Nanobody design against a bacterial methylated-DNA--[protein]-cysteine S-methyltransferase

The nanobody covered a surface of this methyltransferase where polar loops, rich in serine and glycine, ran beside a hydrophobic patch formed partly by a helix. All structures described here were modelled, and every gain, loss or lack of change was a computed estimate rather than a measurement.

Target sequence: MKKYPPFYQKAWKACMTIPPGQTRSYKWLAARAGNPKAARAAAIAMKNNPFAPLVPCHRVIRSDGSLGGYSGPGGIKRKMRLLRKESQRKKSNQ

Starting nanobody: QVQLQESGGGLVQAGGSLRLSCAASGTAIEYLNVGWYRQAPGKQREWVAGIDVLGNTNYADFVKGRFTISRDNAKNTVFLQMNSLKPEDTAVYYCNRFNIETYRAADPWGKGTQVTVSS

Predicted complex (target, then binder):
């Protein structure tokens, strides 16, 4: 195995707890994964996410409040489309 | 290379209105969490209002519906509409990106825009 590094696994599991229509920072993700100083490693874990869309890495943004990049097809524009769709779906279900 | 520029401050009488602007360059405004902070003389900088990348807004309790934050993607600008202004609103107002969990602003701060409310 392995499988993937333990930190990546913890980061992906934490990412799965982010509800649709919400965002969290990479710093938040690193803290939930057990190493609050490891925001860059959390970002790399999201870049290397093999489980999209189950692990919703598009919901993670930079700690400085910018959207950041997206490794999937369509880049940052697709990241924004995914986030908007989830926000609109939340409103529709009310 | 992301830059935010504050403008729209001025002198206004109590009960009046101002609209502050936070213009972005180097990126599309819709990709940023943008917040307004203010600092009166001798006081610490405090959160006023913010709008995140999803369009969710958050207002400090003292706003009490007097201020409205909005985003205009075509103008690449976030606005703070300030109505029913009081002398207590006198401060330098800053816009900045903010962390979604803590509401802390990024470094560095801009020059801000002075709002002065006379009685």
């Amino acid at each position: 195995m392995k499988k993937y590094p333990p930190f990546y696994q913890k980061a992906w599991k934490a990412c799965m707890t982010i509800p649709p229509g919400q965002t969290r920072s990479y710093k938040w993700l690193a803290a939930r994964a057990g190493n609050p100083k490891a925001a860059r490693a959390a970002a790399i874990a999201m870049k290397n996410n093999p489980f999209a869309p189950l692990v919703p890495c598009h919901r993670v943004i930079r700690s400085d409040g910018s959207l950041g990049g997206y490794s999937g097809p369509g880049g940052i524009k697709r990241k924004m489309r995914l986030l908007r769709k989830e926000s609109q779906r939340k409103k529709s279900n009310q | 290379q992301v830059q935010l520029q504050e403008s729209g401050g001025g002198l206004v009488q109590a009960g009046g209105s101002l609209r502050l602007s936070c213009a972005a360059s180097g990126t599309a405004i819709e990709y940023l969490n943008v917040g307004w902070y203010r600092q009166a003389p001798g006081k610490q900088r405090e959160w006023v209002a913010g709008i995140d990348v999803l369009g969710n807004t958050n207002y400090a309790d003292f706003v009490k519906g007097r201020f409205t934050i909005s985003r205009d993607n075509a103008k690449n600008t976030v606005f703070l509409q300030m109505n029913s202004l009081k002398p207590e609103d006198t401060a330098v107002y800053y816009c900045n990106r903010f962390n979604i969990e803590t509401y802390r602003a990024a470094d560095p701060w801009g020059k801000g825009t002075q709002v002065t409310v006379s009685s």

Residues were numbered sequentially along each chain, without an antibody numbering scheme. In the starting model, the binder's CDR1 lay along target G65 to L67, and its E30 formed a salt bridge with target R84. CDR2 reached between the target's G21 loop and the helix carrying L83, while CDR3 met target R24, S25, W28, S63 and D64. Each round applied its swaps to the best design so far.

Round 1. The swap was Y31R in CDR1, where the tyrosine rested against target L67, I76 and M80 and shared a backbone hydrogen bond with L67. The variant scored far below the starting design and was dropped. It could not be placed reliably on the target. Arginine retains the backbone groups for that bond, so the likely trouble was a charged, flexible side chain replacing a ring on a hydrophobic patch.

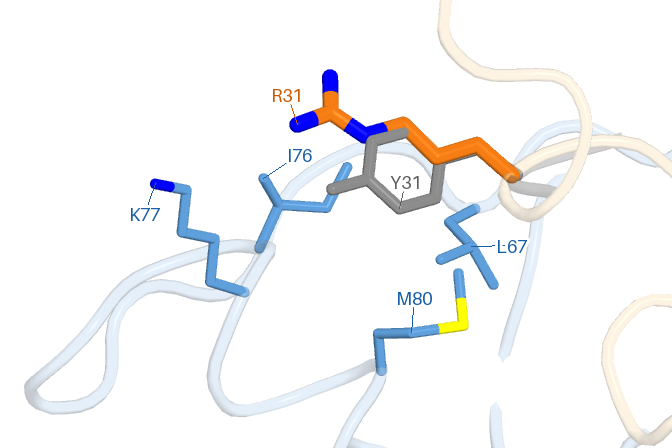
Y31R is shown with the old side chain in gray, the new one in orange, and target L67, I76, K77 and M80 in blue. Throughout, dashed lines are the polar contacts of just the one model drawn; only those that persist from model to model count as bonds in the text.

Round 2. Y31W+V53I changed the same tyrosine along with a CDR2 valine that only grazed target T23, L67 and M80. The pair underperformed the starting design badly in silico and was not kept. No dependable complex emerged. Both swaps added hydrophobic bulk near target L67 and M80, so crowding was plausible, but this round alone could not assign it to either.

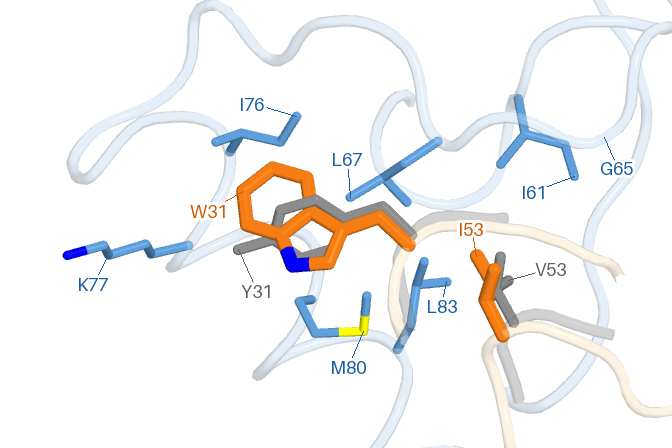
Y31W+V53I is shown with target residues including I61, L67, I76 and M80.

Round 3. V53I was tried alone, adding a carbon to the valine that lay at the edge of contact with target T23, L67 and M80. It scored above the starting design and became the best design so far. The isoleucine settled against target I61, L67 and M80, probably filling hydrophobic space that valine had left open. This also pointed to the tryptophan, alone or in combination, as the problem in round 2.

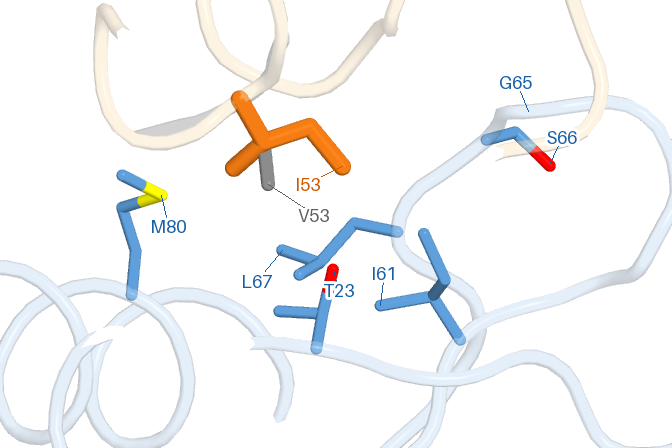
V53I is shown with target residues including T23, I61, L67 and M80.

Round 4. Y31F+L54G removed the hydroxyl from the ring facing target L67, I76 and M80, and the whole side chain from a CDR2 leucine touching target G21, Q22, T23 and L83. The result fell far below the V53I design, which was retained. The model found no convincing placement. Lost leucine packing, a looser loop with glycine, or the missing hydroxyl could each have contributed.

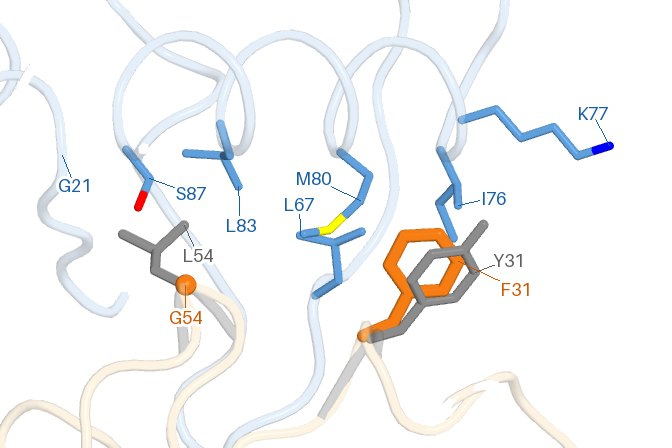
Y31F+L54G is laid onto the earlier design's pose, near target G21, L67, I76, M80 and L83.

Round 5. N99D+E101D altered CDR3. Binder N99 hydrogen-bonded to the backbone of target S63, while E101 lay against target R24, S25 and W28 and hydrogen-bonded to the side chain and backbone of S25. The variant scored far below the best design so far and was discarded. D99 touched S63 without the hydrogen bond. D101 kept the S25 bonds and the W28 contact but no longer packed against R24 or S25, and binder I100 gained contact with target I61. Aspartate lacks asparagine's amide donor and has less reach than glutamate, so either swap may have been costly.

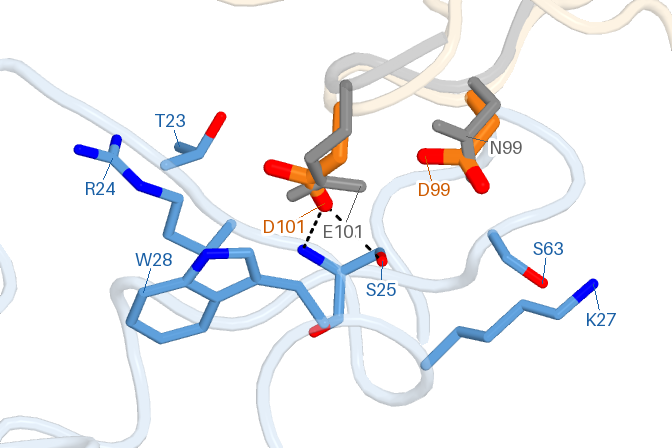
N99D+E101D is shown with target residues including R24, S25, W28 and S63.

Round 6. L54I moved the branch point of the side chain lying against target G21, Q22, T23 and L83. It scored about level with the V53I design, which stayed in place. The isoleucine kept the G21, Q22 and L83 contacts, lost T23, and gained a hydrogen bond from its backbone to target S87. These small changes may have offset each other, suggesting some freedom of shape for an aliphatic residue here.

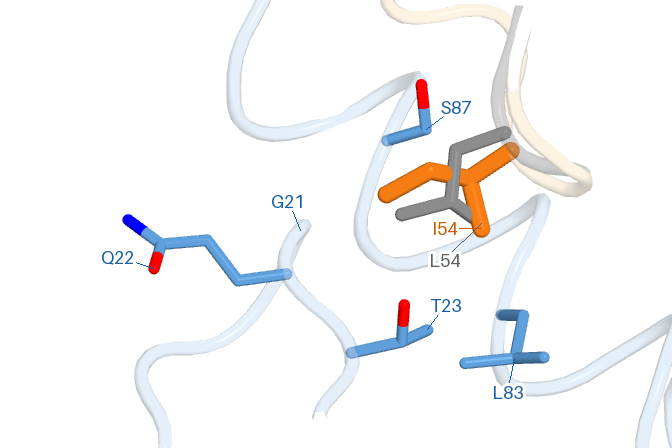
L54I is shown with target G21, Q22, T23, L83 and S87.

Round 7. L54Q+E101H replaced the leucine spanning target G21 to T23 and L83, and the glutamate bonded to target S25 beside R24 and W28. In silico, the combination greatly underperformed the best design so far and was set aside. Its position on the target was uncertain. Glutamine made a hydrophobic contact polar, and histidine removed an acid near an arginine, but their effects could not be separated.

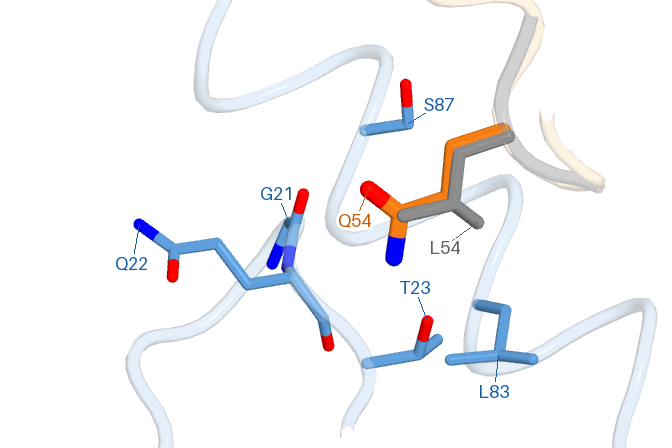
L54Q is laid onto the earlier design's pose, with target G21, Q22, T23, L83 and S87.

Round 8. F98L exchanged a CDR3 phenylalanine that only brushed target D64 and G65. The swap scored far below the best design so far and was not carried forward. No reliable complex was predicted, which such light contacts did not explain. The ring may instead have supported the shape of CDR3 from within the nanobody.

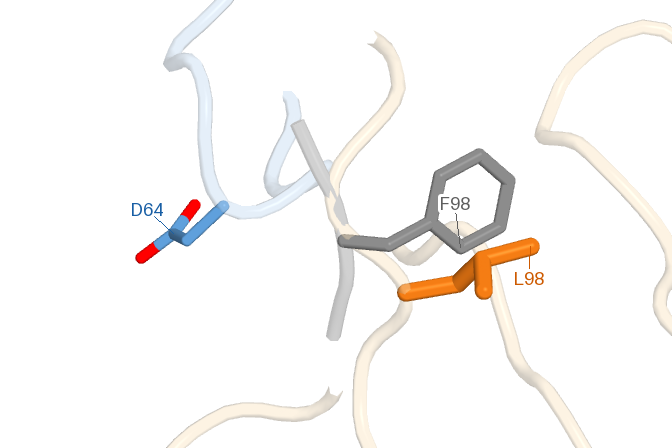
F98L is shown with target D64.

Round 9. N33A+I53V shortened a CDR1 asparagine that touched target G65 and shared a backbone hydrogen bond with it, and restored valine where isoleucine met target I61, L67 and M80. The variant underperformed the best design so far by a wide margin and was dropped. The model did not settle on a binding mode. Undoing round 3 presumably cost something, but the starting design had found its place with valine, so suspicion also fell on N33A.

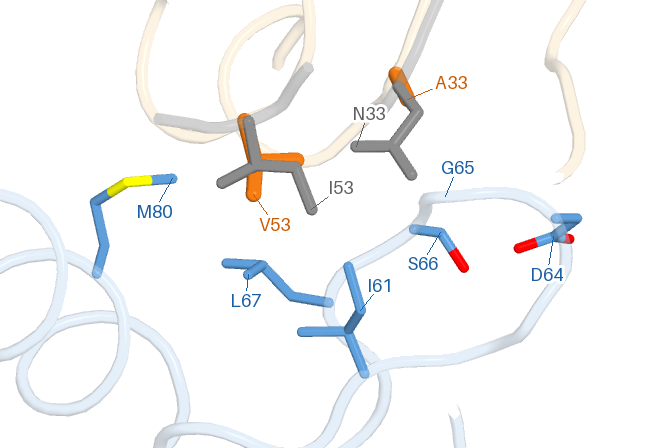
N33A+I53V is shown with target residues including I61, G65, L67 and M80.

Round 10. L54V+R97K shortened the leucine against target G21, Q22, T23 and L83 and changed the CDR3 arginine that formed a salt bridge with target D64. The pair outperformed the V53I design in silico, and both swaps were carried forward. K97 preserved the packing and salt bridge with D64. V54 kept only L83 among its packing partners and hydrogen-bonded through its backbone to target S87, while binder N56 gained a hydrogen bond to the backbone of target G21. A smaller side chain may have let CDR2 sit more favorably, although neither swap was tested alone.

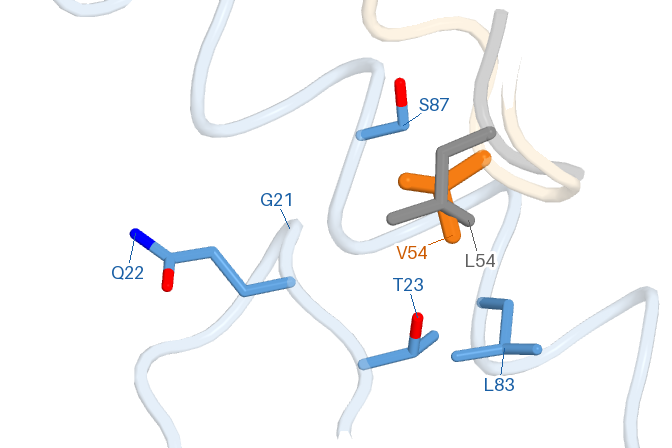
L54V is shown with target G21, Q22, T23, L83 and S87.

Round 11. N33T+I100L changed the asparagine against target G65 and a CDR3 isoleucine resting on target R24. This variant scored far below the round 10 design and was discarded. It gave no trustworthy placement. Threonine branches close to the backbone and might have disturbed the pairing with G65, while leucine might have fitted R24 less well.

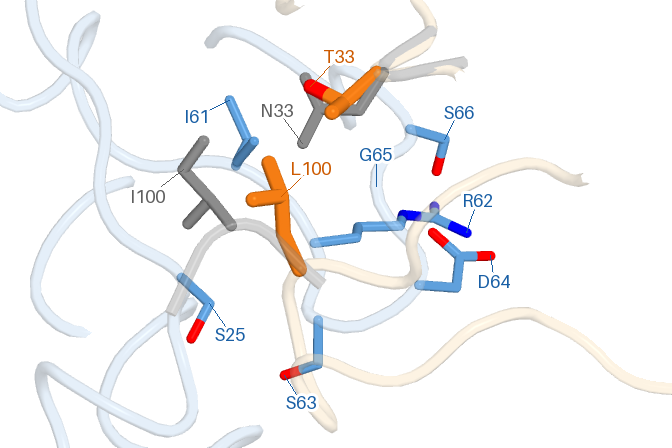
N33T+I100L is laid onto the earlier design's pose, with target S25 and I61 through S66.

Round 12. N56R+E101D replaced the CDR2 asparagine bonded to the backbone of target G21 and shortened the glutamate that bonded to target S25 and touched W28. The combination heavily underperformed the best design so far and was not kept. Its contacts could not be modelled with confidence. E101D had now appeared in two poor variants, hinting that glutamate's reach mattered, but a bulky arginine could also have disrupted the G21 contact.

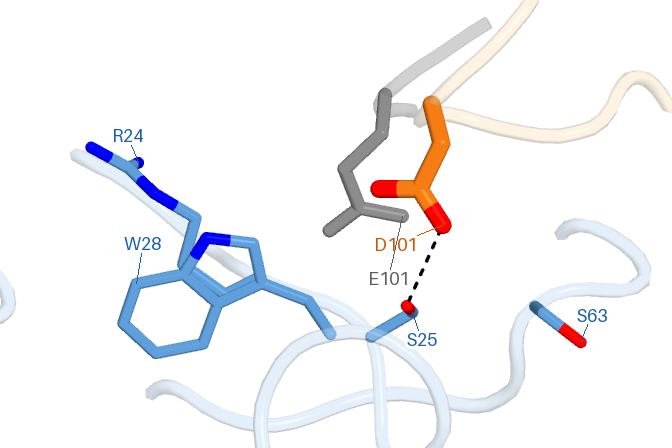
E101D is shown with target R24, S25, W28 and S63.

Round 13. F98R put a positive charge in place of the ring that skimmed target S63, D64 and G65. It scored far below the round 10 design, which was retained. The arginine stayed just as peripheral and formed no salt bridge with D64. Elsewhere, binder K97 lost its packing against D64, and binder E101 lost its packing against target S25 and its bond to that residue's backbone. Binder I100 and E101 gained hydrogen bonds to target S63. These shifts suggested that phenylalanine had helped position its CDR3 neighbors.

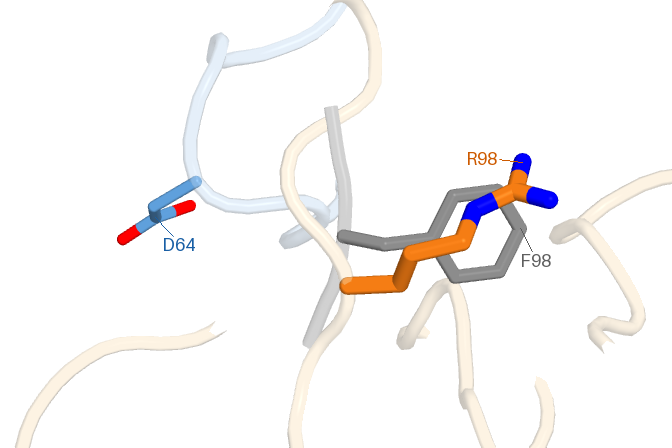
F98R is shown with target D64.

Round 14. F98A cut the same side chain, in marginal contact with target S63 to G65, down to a methyl group. The variant came out far below the best design so far and was dropped. No dependable arrangement of the two proteins was found. As with leucine and arginine, the likely cost was lost support for the loop.

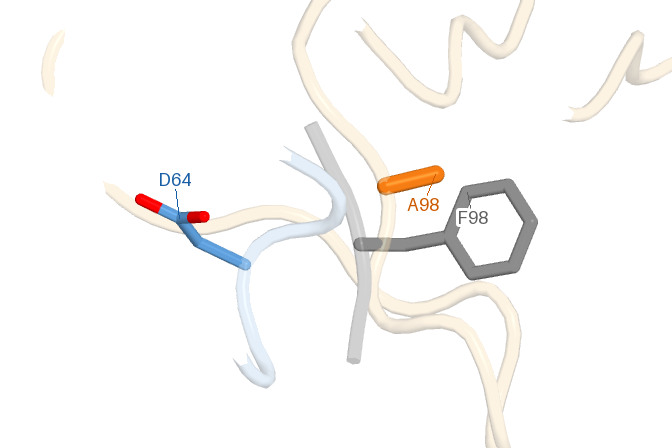
F98A is shown with target D64.

Round 15. N33R introduced a long, charged side chain where asparagine lay against target G65 and paired with its backbone. It greatly underperformed the best design so far in silico and was set aside. The nanobody could not be positioned reliably. Together with the alanine and threonine variants, which carried other swaps, this suggested that the close approach to G65 suited asparagine's particular size and polarity.

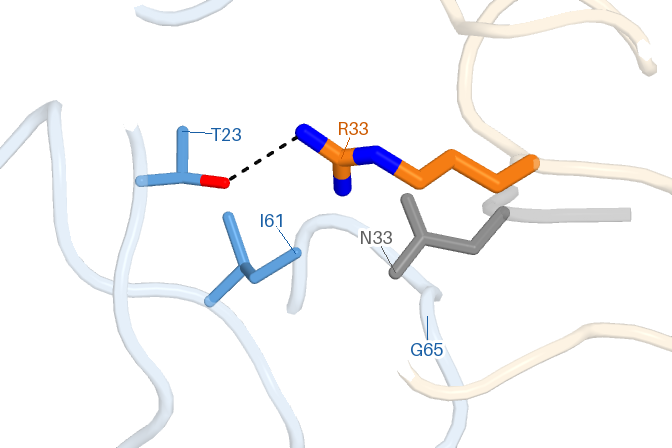
N33R is shown with target T23, I61 and G65.

Round 16. F98L was applied to the round 10 design, where the phenylalanine lightly touched target S63, D64 and G65. It scored far below that design and was not kept. As in round 8, no convincing complex emerged, suggesting that hydrophobicity alone could not replace the ring's size and shape.

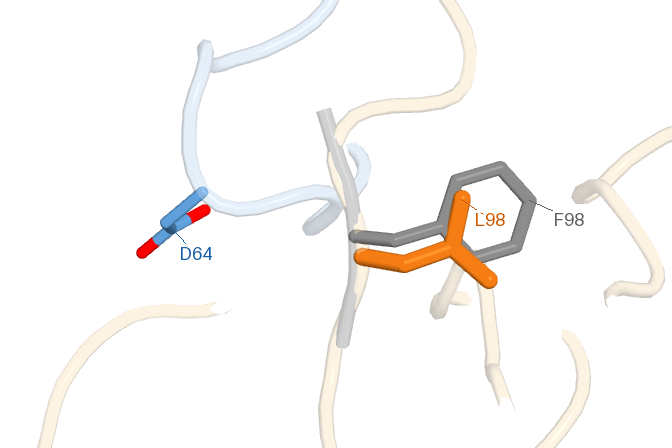
F98L is shown with target D64.

The best design overall was that of round 10, carrying V53I+L54V+R97K. It scored far above the starting design, and its interface was predicted with confidence.

Final nanobody: QVQLQESGGGLVQAGGSLRLSCAASGTAIEYLNVGWYRQAPGKQREWVAGIDIVGNTNYADFVKGRFTISRDNAKNTVFLQMNSLKPEDTAVYYCNKFNIETYRAADPWGKGTQVTVSS

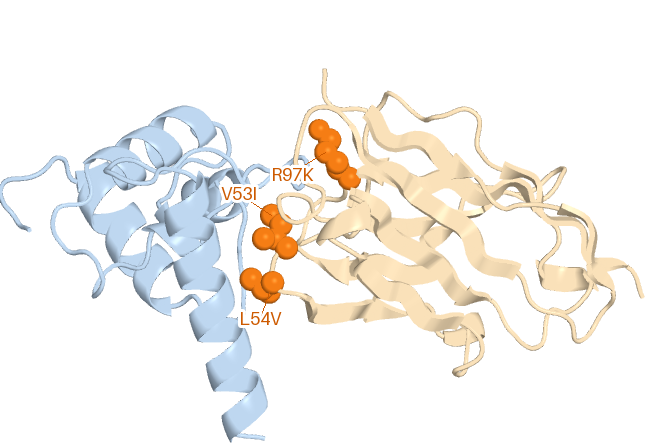
The whole final complex is shown with the target in pale blue, the binder in pale orange, and side chains that differ from the start as orange spheres.

The predictions favored a binder that matched the hydrophobic patch closely, with Y31 against target L67, I76 and M80, and I53 against target I61, L67 and M80. Isoleucine at 53 was the only improvement traced to a single swap. Binder position 54 accepted branched aliphatic side chains against target L83, with valine in the best design, and position 97 paired a positive charge, lysine or arginine, with target D64.

Around that patch, the favored models relied on polar contacts. Binder Y31 and N33 paired with the backbone of target L67 and G65, binder N56 and N99 bonded to the backbone of target G21 and S63, and binder E101 reached target S25. The salt bridge from binder E30 to target R84 and the packing of binder L32 against target S66 persisted but were never tested.

The predictions argued most directly against arginine at binder positions 31 and 33, and against replacing F98 despite its slight contact with the target. Other aromatics at 31, alanine or threonine at 33, glycine or glutamine at 54, and the swaps at 56 and 99 to 101 appeared only in poorly scoring pairs, so the case against each was less certain.